The target was the IPT/TIG domain of calmodulin-binding transcription activator homolog 1 from Caenorhabditis elegans.

Target sequence: EMTPSSSSLKGGQKMLVVGGYYRKGHEYKISFGRGRMMPAVLIHAGVLSCVIPPSAKPEVVQIRVFCNGQAISTASEFTYE

Starting nanobody, numbered sequentially rather than by an antibody scheme: EVQLVESGGGLVQAGDSLRLSCTASGRSISDLATAWFRQAPGKEREFVSVILSRYGYTDYADSVRGRFSISADSAKNTVYLQMNSLKPEDTAVYYCAVKINIKGIVHSSVRNYDHWGQGTQVTVSS

Predicted complex (target, then binder):
Amino acid sequence: EMTPSSSSLKGGQKMLVVGGYYRKGHEYKISFGRGRMMPAVLIHAGVLSCVIPPSAKPEVVQIRVFCNGQAISTASEFTYE
Amino acid sequence: EVQLVESGGGLVQAGDSLRLSCTASGRSISDLATAWFRQAPGKEREFVSVILSRYGYTDYADSVRGRFSISADSAKNTVYLQMNSLKPEDTAVYYCAVKINIKGIVHSSVRNYDHWGQGTQVTVSS
């Protein structure tokens, strides 16, 4: 059984998002729920990296990948603990 | 179901090398994120290294960067951790762990891994 992505409330660790068709020269960001948009760096073919933002409380949020301001992924769950 | 078998631990002298192996069954390592963690007595389990072999991505904890190297052999469905220039502070039980769904992974976090091996002891004497 798969374990969903999770982090402590402090944030600051890197999260990798893998498997997409990501292209050099495009601007990527990853949203962590409403209002928390983090820059994402293409570090390998098919691999984005971003720093996880902190959260004030334990919660489950939806994450999405954006390219040049447009959502390019469906939402996935991310848990702050 | 994924099963993991670690091997290669032992007692060595400071400055020596060891290679740990983690052989997976049930799924191809190319579909997994495979990591090594270690736990010294009285300490929390800490991240050592990760490989996402399909993507050619590796990463290391700062404490081992430059000394340890992670690699994969897809034909044997095995991930290796080559540990060089071993120090007494590397003494720990080393665990292999995998995450099956790698769409979003906090690779340094114990909680993100689905299956764990039973561990192999590495002891480095001074």
């Amino acid at each position: 059984e798969m374990t969903p992505s999770s982090s402590s409330l402090k944030g600051g660790q890197k999260m990798l998002v893998v498997g997409g068709y990501y292209r050099k020269g495009h601007e990527y960001k990853i949203s962590f729920g409403r209002g928390r948009m983090m820059p994402a760096v293409l570090i390998h073919a098919g691999v984005l990296s971003c720093v996880i933002p902190p959260s004030a409380k334990p919660e489950v949020v939806q994450i999405r990948v954006f390219c040049n301001g447009q959502a390019i992924s469906t939402a996935s769950e991310f848990t702050y603990e | 179901e994924v099963q993991l078998v670690e091997s290669g631990g032992g007692l060595v002298q400071a400055g020596d090398s060891l290679r740990l192996s983690c052989t997976a069954s049930g799924r191809s390592i190319s579909d997994l994120a495979t990591a090594w963690f270690r736990q010294a007595p009285g300490k929390e389990r800490e991240f050592v290294s990760v490989i996402l072999s399909r993507y050619g991505y590796t990463d290391y904890a700062d404490s081992v960067r430059g000394r340890f190297s992670i690699s994969a052999d897809s034909a044997k469905n095995t991930v290796y951790l080559q540990m060089n220039s071993l120090k007494p502070e590397d003494t720990a039980v080393y665990y292999c762990a995998v995450k099956i769904n790698i769409k979003g992974i906090v690779h340094s976090s114990v909680r993100n891994y689905d299956h764990w091996g039973q561990g192999t002891q590495v002891t480095v004497s001074s």

All structures and binding effects described here were computed, and none was measured.

## Trial 1

N101R/G104I/I105V altered the binder's CDR3. N101 had rested on target M2, the G104 backbone had hydrogen-bonded to target S5, and I105 had met target L16 through both backbone and side chain.

What these swaps did, basically, was boost predicted binding, and this design became the running best. R101 stayed on M2, and V105 kept only the backbone bond. I104 retained its bond and nestled against target S5, M15, V17 and S76. Covering this largely nonpolar patch plausibly helped, although no swap was tested alone.

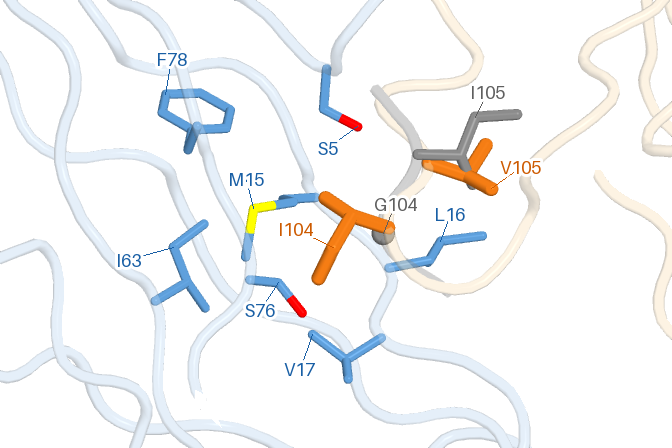
G104I/I105V near target S5, M15, L16 and V17, with old side chains gray, new ones orange and target residues blue. Dashes in these pictures mark polar contacts in a single prediction; the text follows the consensus of the predictions, so the two can differ.

## Trial 2

Before Y55W/I104T/D114G, binder Y55 lay against target V18, G19 and V47, I104 covered the M15 patch, and D114 touched target M2 and hydrogen-bonded to T3.

When the swaps were applied, binding was predicted to weaken. T104 gained a hydrogen bond to target S5 but packed only against M15, G114 lost its bonds, and W55 reached target G46 while losing a backbone bond to H44. Any of these losses could have contributed.

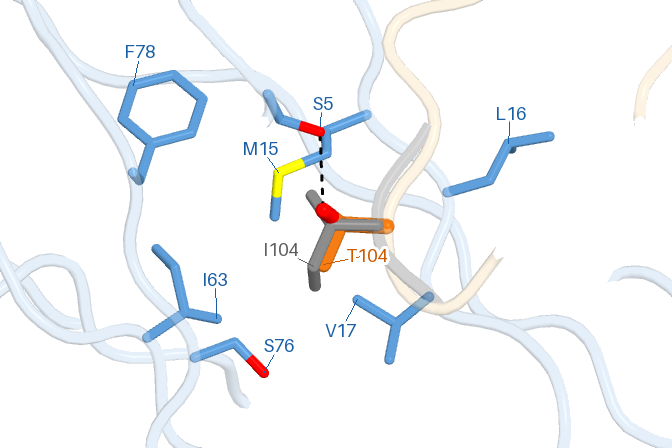
I104T beside target S5, M15, V17 and S76.

## Trial 3

I100E/Y113Q replaced binder I100, which leaned on target M2, and Y113, which grazed target T3.

Under this pair, modelled affinity hardly moved. Neither new residue held a lasting contact, suggesting that the old contacts were dispensable.

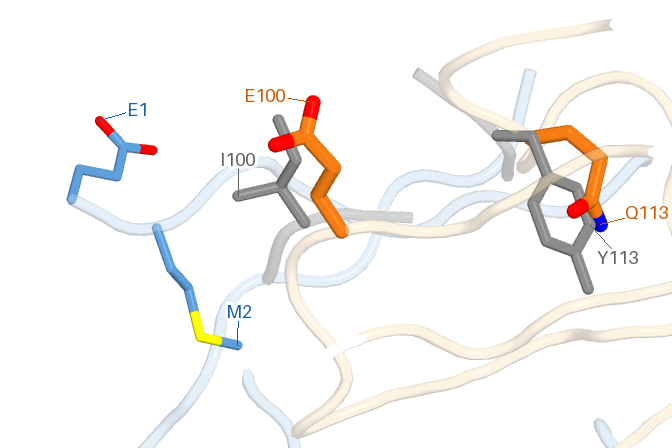
I100E/Y113Q near target E1 and M2.

## Trial 4

L52Y/Y57G changed CDR2, where L52 touched target V18 and Y57 lay across target L16, I43 and H44.

What the pair did was sharply reduce predicted binding. The complex could not be modelled reliably, leaving the new contacts unknown. Glycine may have uncovered a nonpolar surface, or the larger Y52 may have crowded the interface.

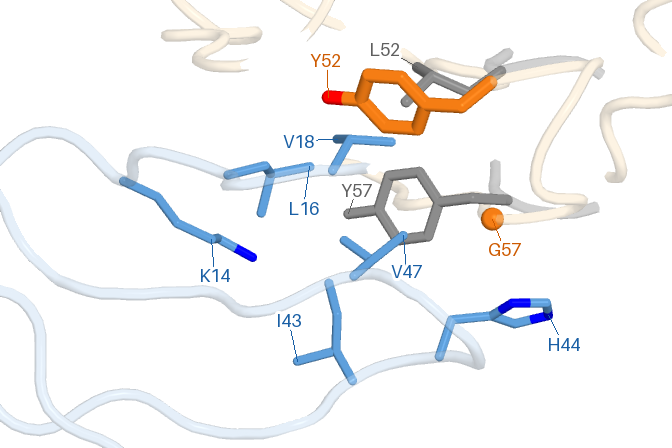
L52Y/Y57G with target L16, V18, I43 and H44.

## Trial 5

Y55L/Y57F/Y113E replaced three binder tyrosines: Y55 by target V18, G19 and V47, Y57 by target L16, I43 and H44, and Y113 just reaching target T3.

With these applied, binding was expected to weaken greatly. No trustworthy arrangement of the complex emerged, so contacts could not explain the drop.

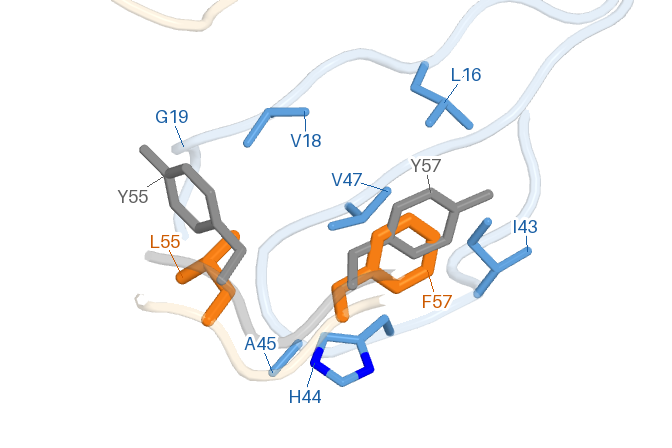
Y55L/Y57F with target L16, V18, H44 and V47.

## Trial 6

K103G/H107P returned to CDR3. K103 had paired backbones with target V18 and hydrogen-bonded to S76, while H107 had rested on target K14 and L16.

Under these swaps, computed affinity moved far upward, giving a new running best. G103 kept the backbone pairing and P107 stayed on L16, but the S76 bond disappeared, as did the bond from binder I104 to target S5. The contacts did not explain the gain. Flexible glycine or rigid proline perhaps helped the loop lie along the target strand.

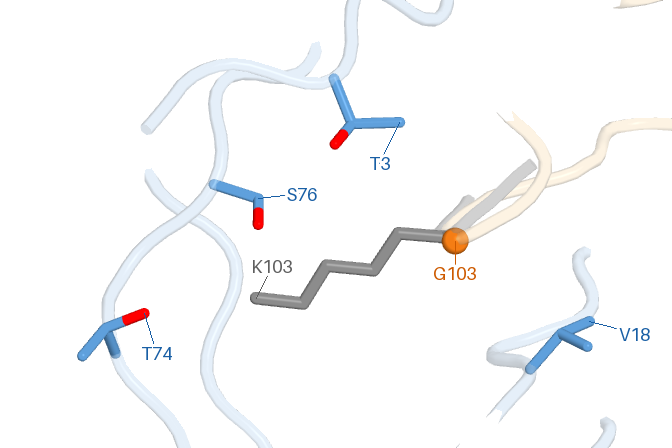
K103G near target T3, V18 and S76.

## Trial 7

T58I/S109D involved binder T58, which had no stable contact, and S109, which brushed target S6 and Q13.

What they did, basically, was leave predicted binding as it was. I58 remained unengaged and D109 only skimmed target S6 to S8 and Q13, consistent with peripheral roles.

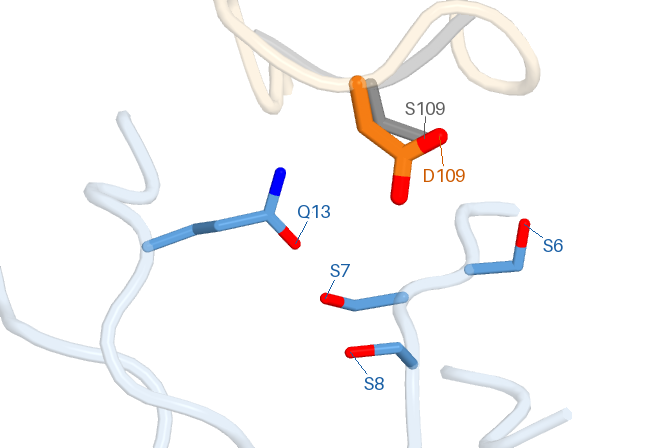
S109D beside target S6, S7, S8 and Q13.

## Trial 8

Before G56E/I100T/I102L, the binder's G56 backbone bonded to target H44, I100 no longer had a steady partner, and I102 grazed target V18.

When the swaps were made, binding was predicted to persist about unchanged. E56 bonded to and leaned on H44, and L102 settled against V18. Binder Y57 lost its packing on H44, possibly offsetting those gains.

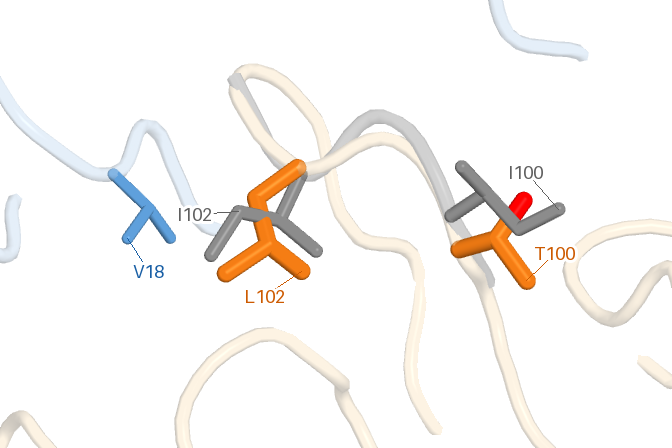
I100T/I102L with target V18.

## Trial 9

K99N/I104L/V105L affected binder K99, bonded to the backbone of target P4, and I104 and V105, seated on target M15 and L16 respectively.

Under this set, modelled affinity moved downward. N99 lost its bond, L105 kept its contacts, and L104 additionally reached target V17, I63 and S76. Wider packing thus guaranteed nothing. The missing lysine bond, or reduced packing by binder Y55 and Y57, may have outweighed it.

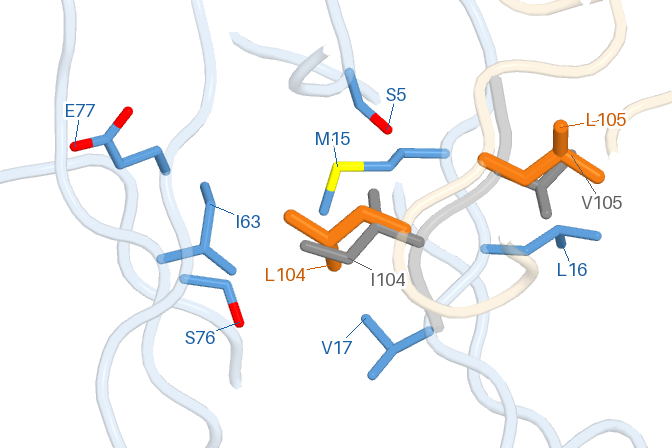
I104L/V105L among target M15, L16, V17 and I63.

## Trial 10

Before R101N/I102L/P107Y, binder R101 lightly touched target M2 and T3, I102 brushed target V18, and P107 sat on target L16.

What the combination did was reduce predicted binding. L102 packed against V18 and Y107 against target K14 and L16, but binder V105 lost its L16 packing. Since I102L had been tolerated in trial 8, the other swaps were likelier causes.

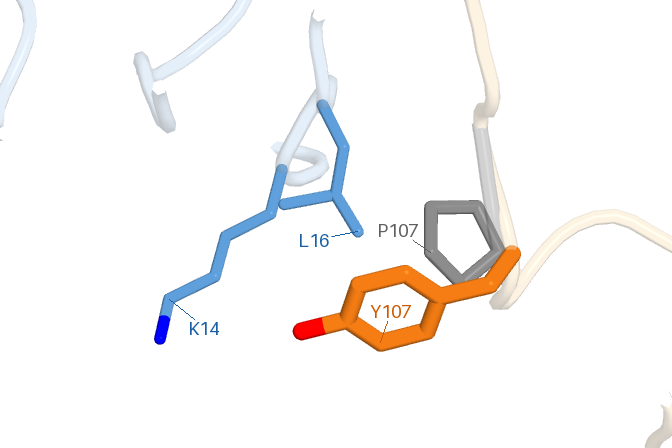
P107Y beside target K14 and L16.

## Trial 11

G56E/Y57F changed binder neighbors that both contacted target H44, with Y57 also covering target L16 and I43.

With both applied, binding was expected to hold roughly steady. E56 preserved the backbone bond, and F57 kept the ring's contacts while adding target V47. The hydroxyl appeared unnecessary, which pointed toward Y55L or Y113E in trial 5.

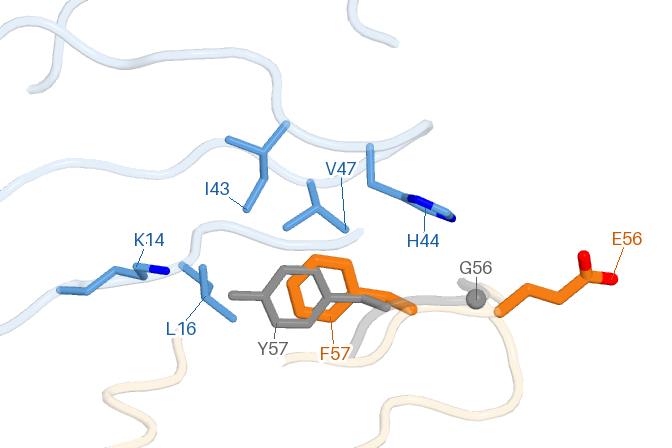
G56E/Y57F with target L16, I43, H44 and V47.

## Trial 12

I102L/S109D revisited two light contacts, from binder I102 to target V18 and from S109 to target S6 and Q13.

Under these swaps, computed affinity scarcely moved. L102 packed against V18 and its backbone bonded to target T3, while D109 stayed marginal. The added contacts apparently contributed little.

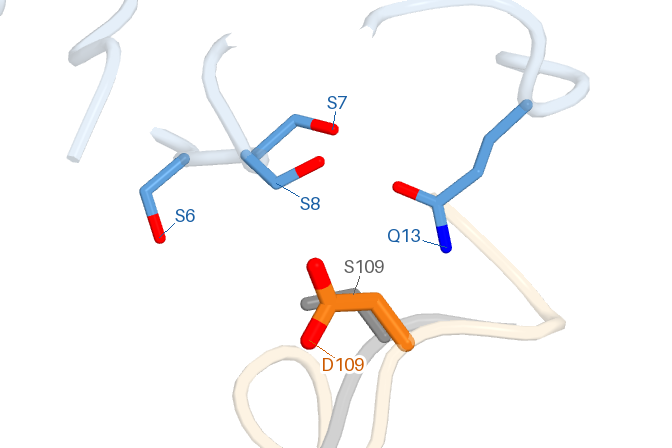
S109D near target S6, S7, S8 and Q13.

## Trial 13

S30R/S109D paired the same swap beside target S6 and Q13 with one in CDR1, where S30 had no regular contact.

What this did, in essence, was leave predicted binding unchanged. R30 found no partner and D109 again touched only lightly, so both charges probably lay outside the interface core.

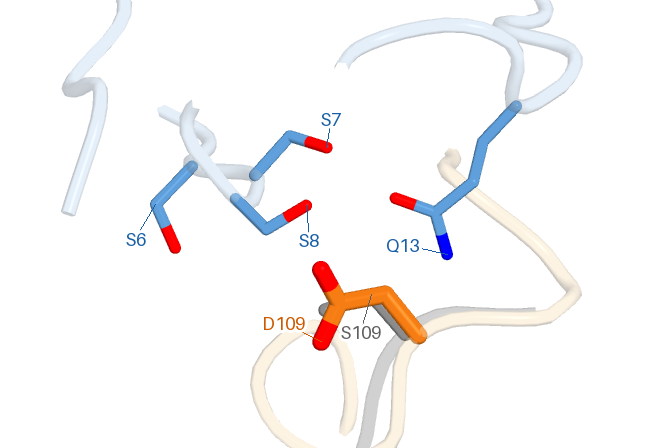
S109D alongside target S6, S7, S8 and Q13.

## Trial 14

Before D59E/I104V/R111L, binder D59 and R111 formed salt bridges with target K14 and E81 respectively, and I104 rested on target M15.

When the swaps were applied, binding was predicted to stay much the same. E59 kept its bridge, V104 contacted target S5, M15 and I63, and L111 lay against E81 without a charge pair. Valine, β-branched like isoleucine, seemed an adequate substitute, and the E81 bridge seemed optional.

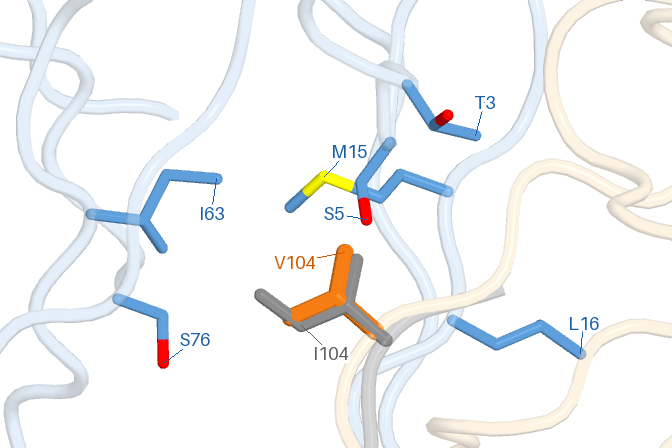
I104V among target S5, M15 and I63.

## Trial 15

Y55R/D59Q replaced the binder ring covering target V18, G19, G46 and V47, and the aspartate paired with target K14.

Under this pair, modelled affinity did not move appreciably. Q59 lost the salt bridge. R55 still covered V18 and G19 and hydrogen-bonded to target H44 and A45, so arginine's long stem and polar tip may have compensated for the ring.

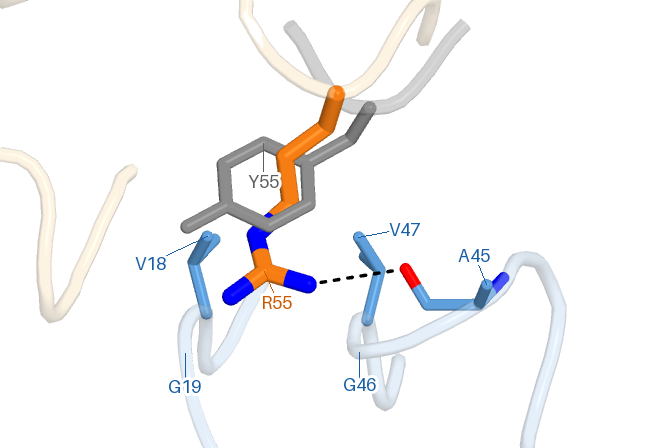
Y55R beside target V18, G19, A45 and V47.

## Trial 16

R101N/P107Y changed the binder arginine skimming target M2 and T3 and the proline on target L16.

What these two did was lower predicted binding. N101 rested on M2 and Y107 on target K14 and L16, while binder V105 again lost its L16 packing. Replacing proline may have shifted the loop, although R101N could also have been responsible.

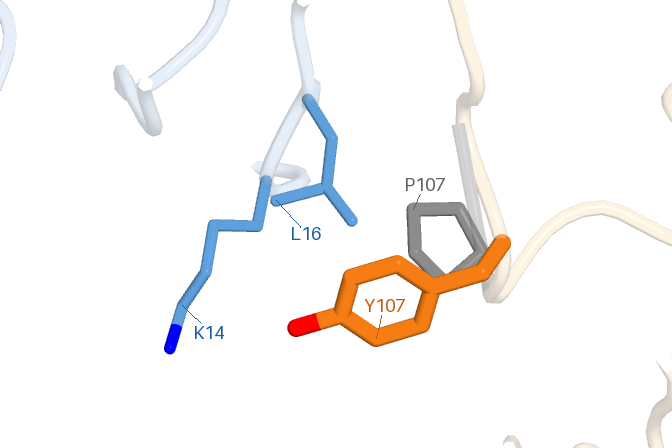
P107Y with target K14 and L16.

## Trial 17

Y57F/V110L altered binder Y57, lying over target L16, I43 and H44, and V110, which lacked a stable contact.

When both were applied, binding was expected to remain about the same. F57 kept the same partners and L110 gained none, again suggesting that the ring mattered more than its hydroxyl.

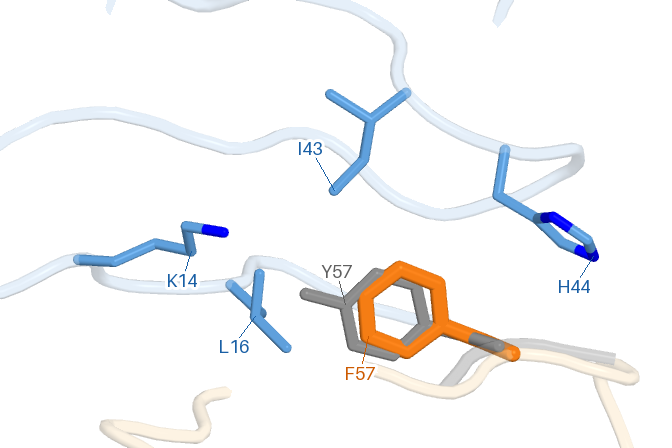
Y57F against target L16, I43 and H44.

## The overall best design

The best design carried N101R/G104I/I105V from trial 1 and K103G/H107P from trial 6. It had a confidently modelled interface and was predicted to bind far better than the starting nanobody.

Final sequence: EVQLVESGGGLVQAGDSLRLSCTASGRSISDLATAWFRQAPGKEREFVSVILSRYGYTDYADSVRGRFSISADSAKNTVYLQMNSLKPEDTAVYYCAVKIRIGIVVPSSVRNYDHWGQGTQVTVSS

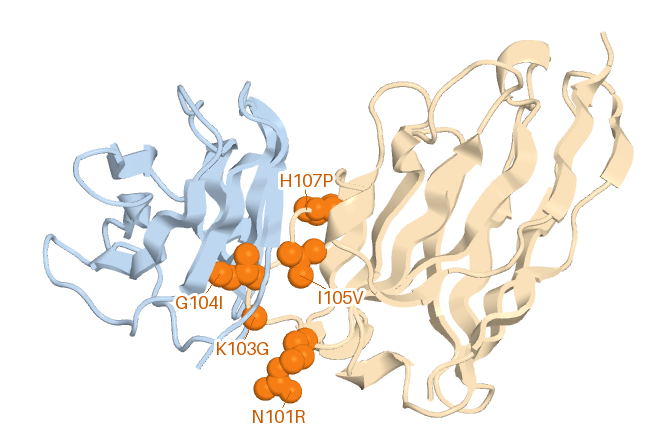
The final complex, with the target pale blue, the binder pale orange and side chains differing from the start as orange spheres.

## What the target wanted

The predictions favored a CDR3 running along the target strand, with binder positions 103 and 105 pairing backbones with target V18 and L16. Glycine at 103 together with proline at 107 gave the largest gain. Isoleucine or valine at 104 suited target M15, while the unvaried V106 packed against target Q13, M15 and I52.

In CDR2, they favored tyrosine or phenylalanine at 57 over target L16, I43 and H44, with leucine at 52 and tyrosine or arginine at 55 against target V18. The salt bridges from binder 59 and 111 appeared replaceable, and peripheral swaps gained nothing.

The predictions argued most strongly against L52Y/Y57G and Y55L/Y57F/Y113E. They also disfavored R101N/P107Y and the combinations that put threonine or leucine at 104 while removing bonds to target T3 or P4. Because every trial combined swaps, these preferences were firmer for the sets than for any single residue.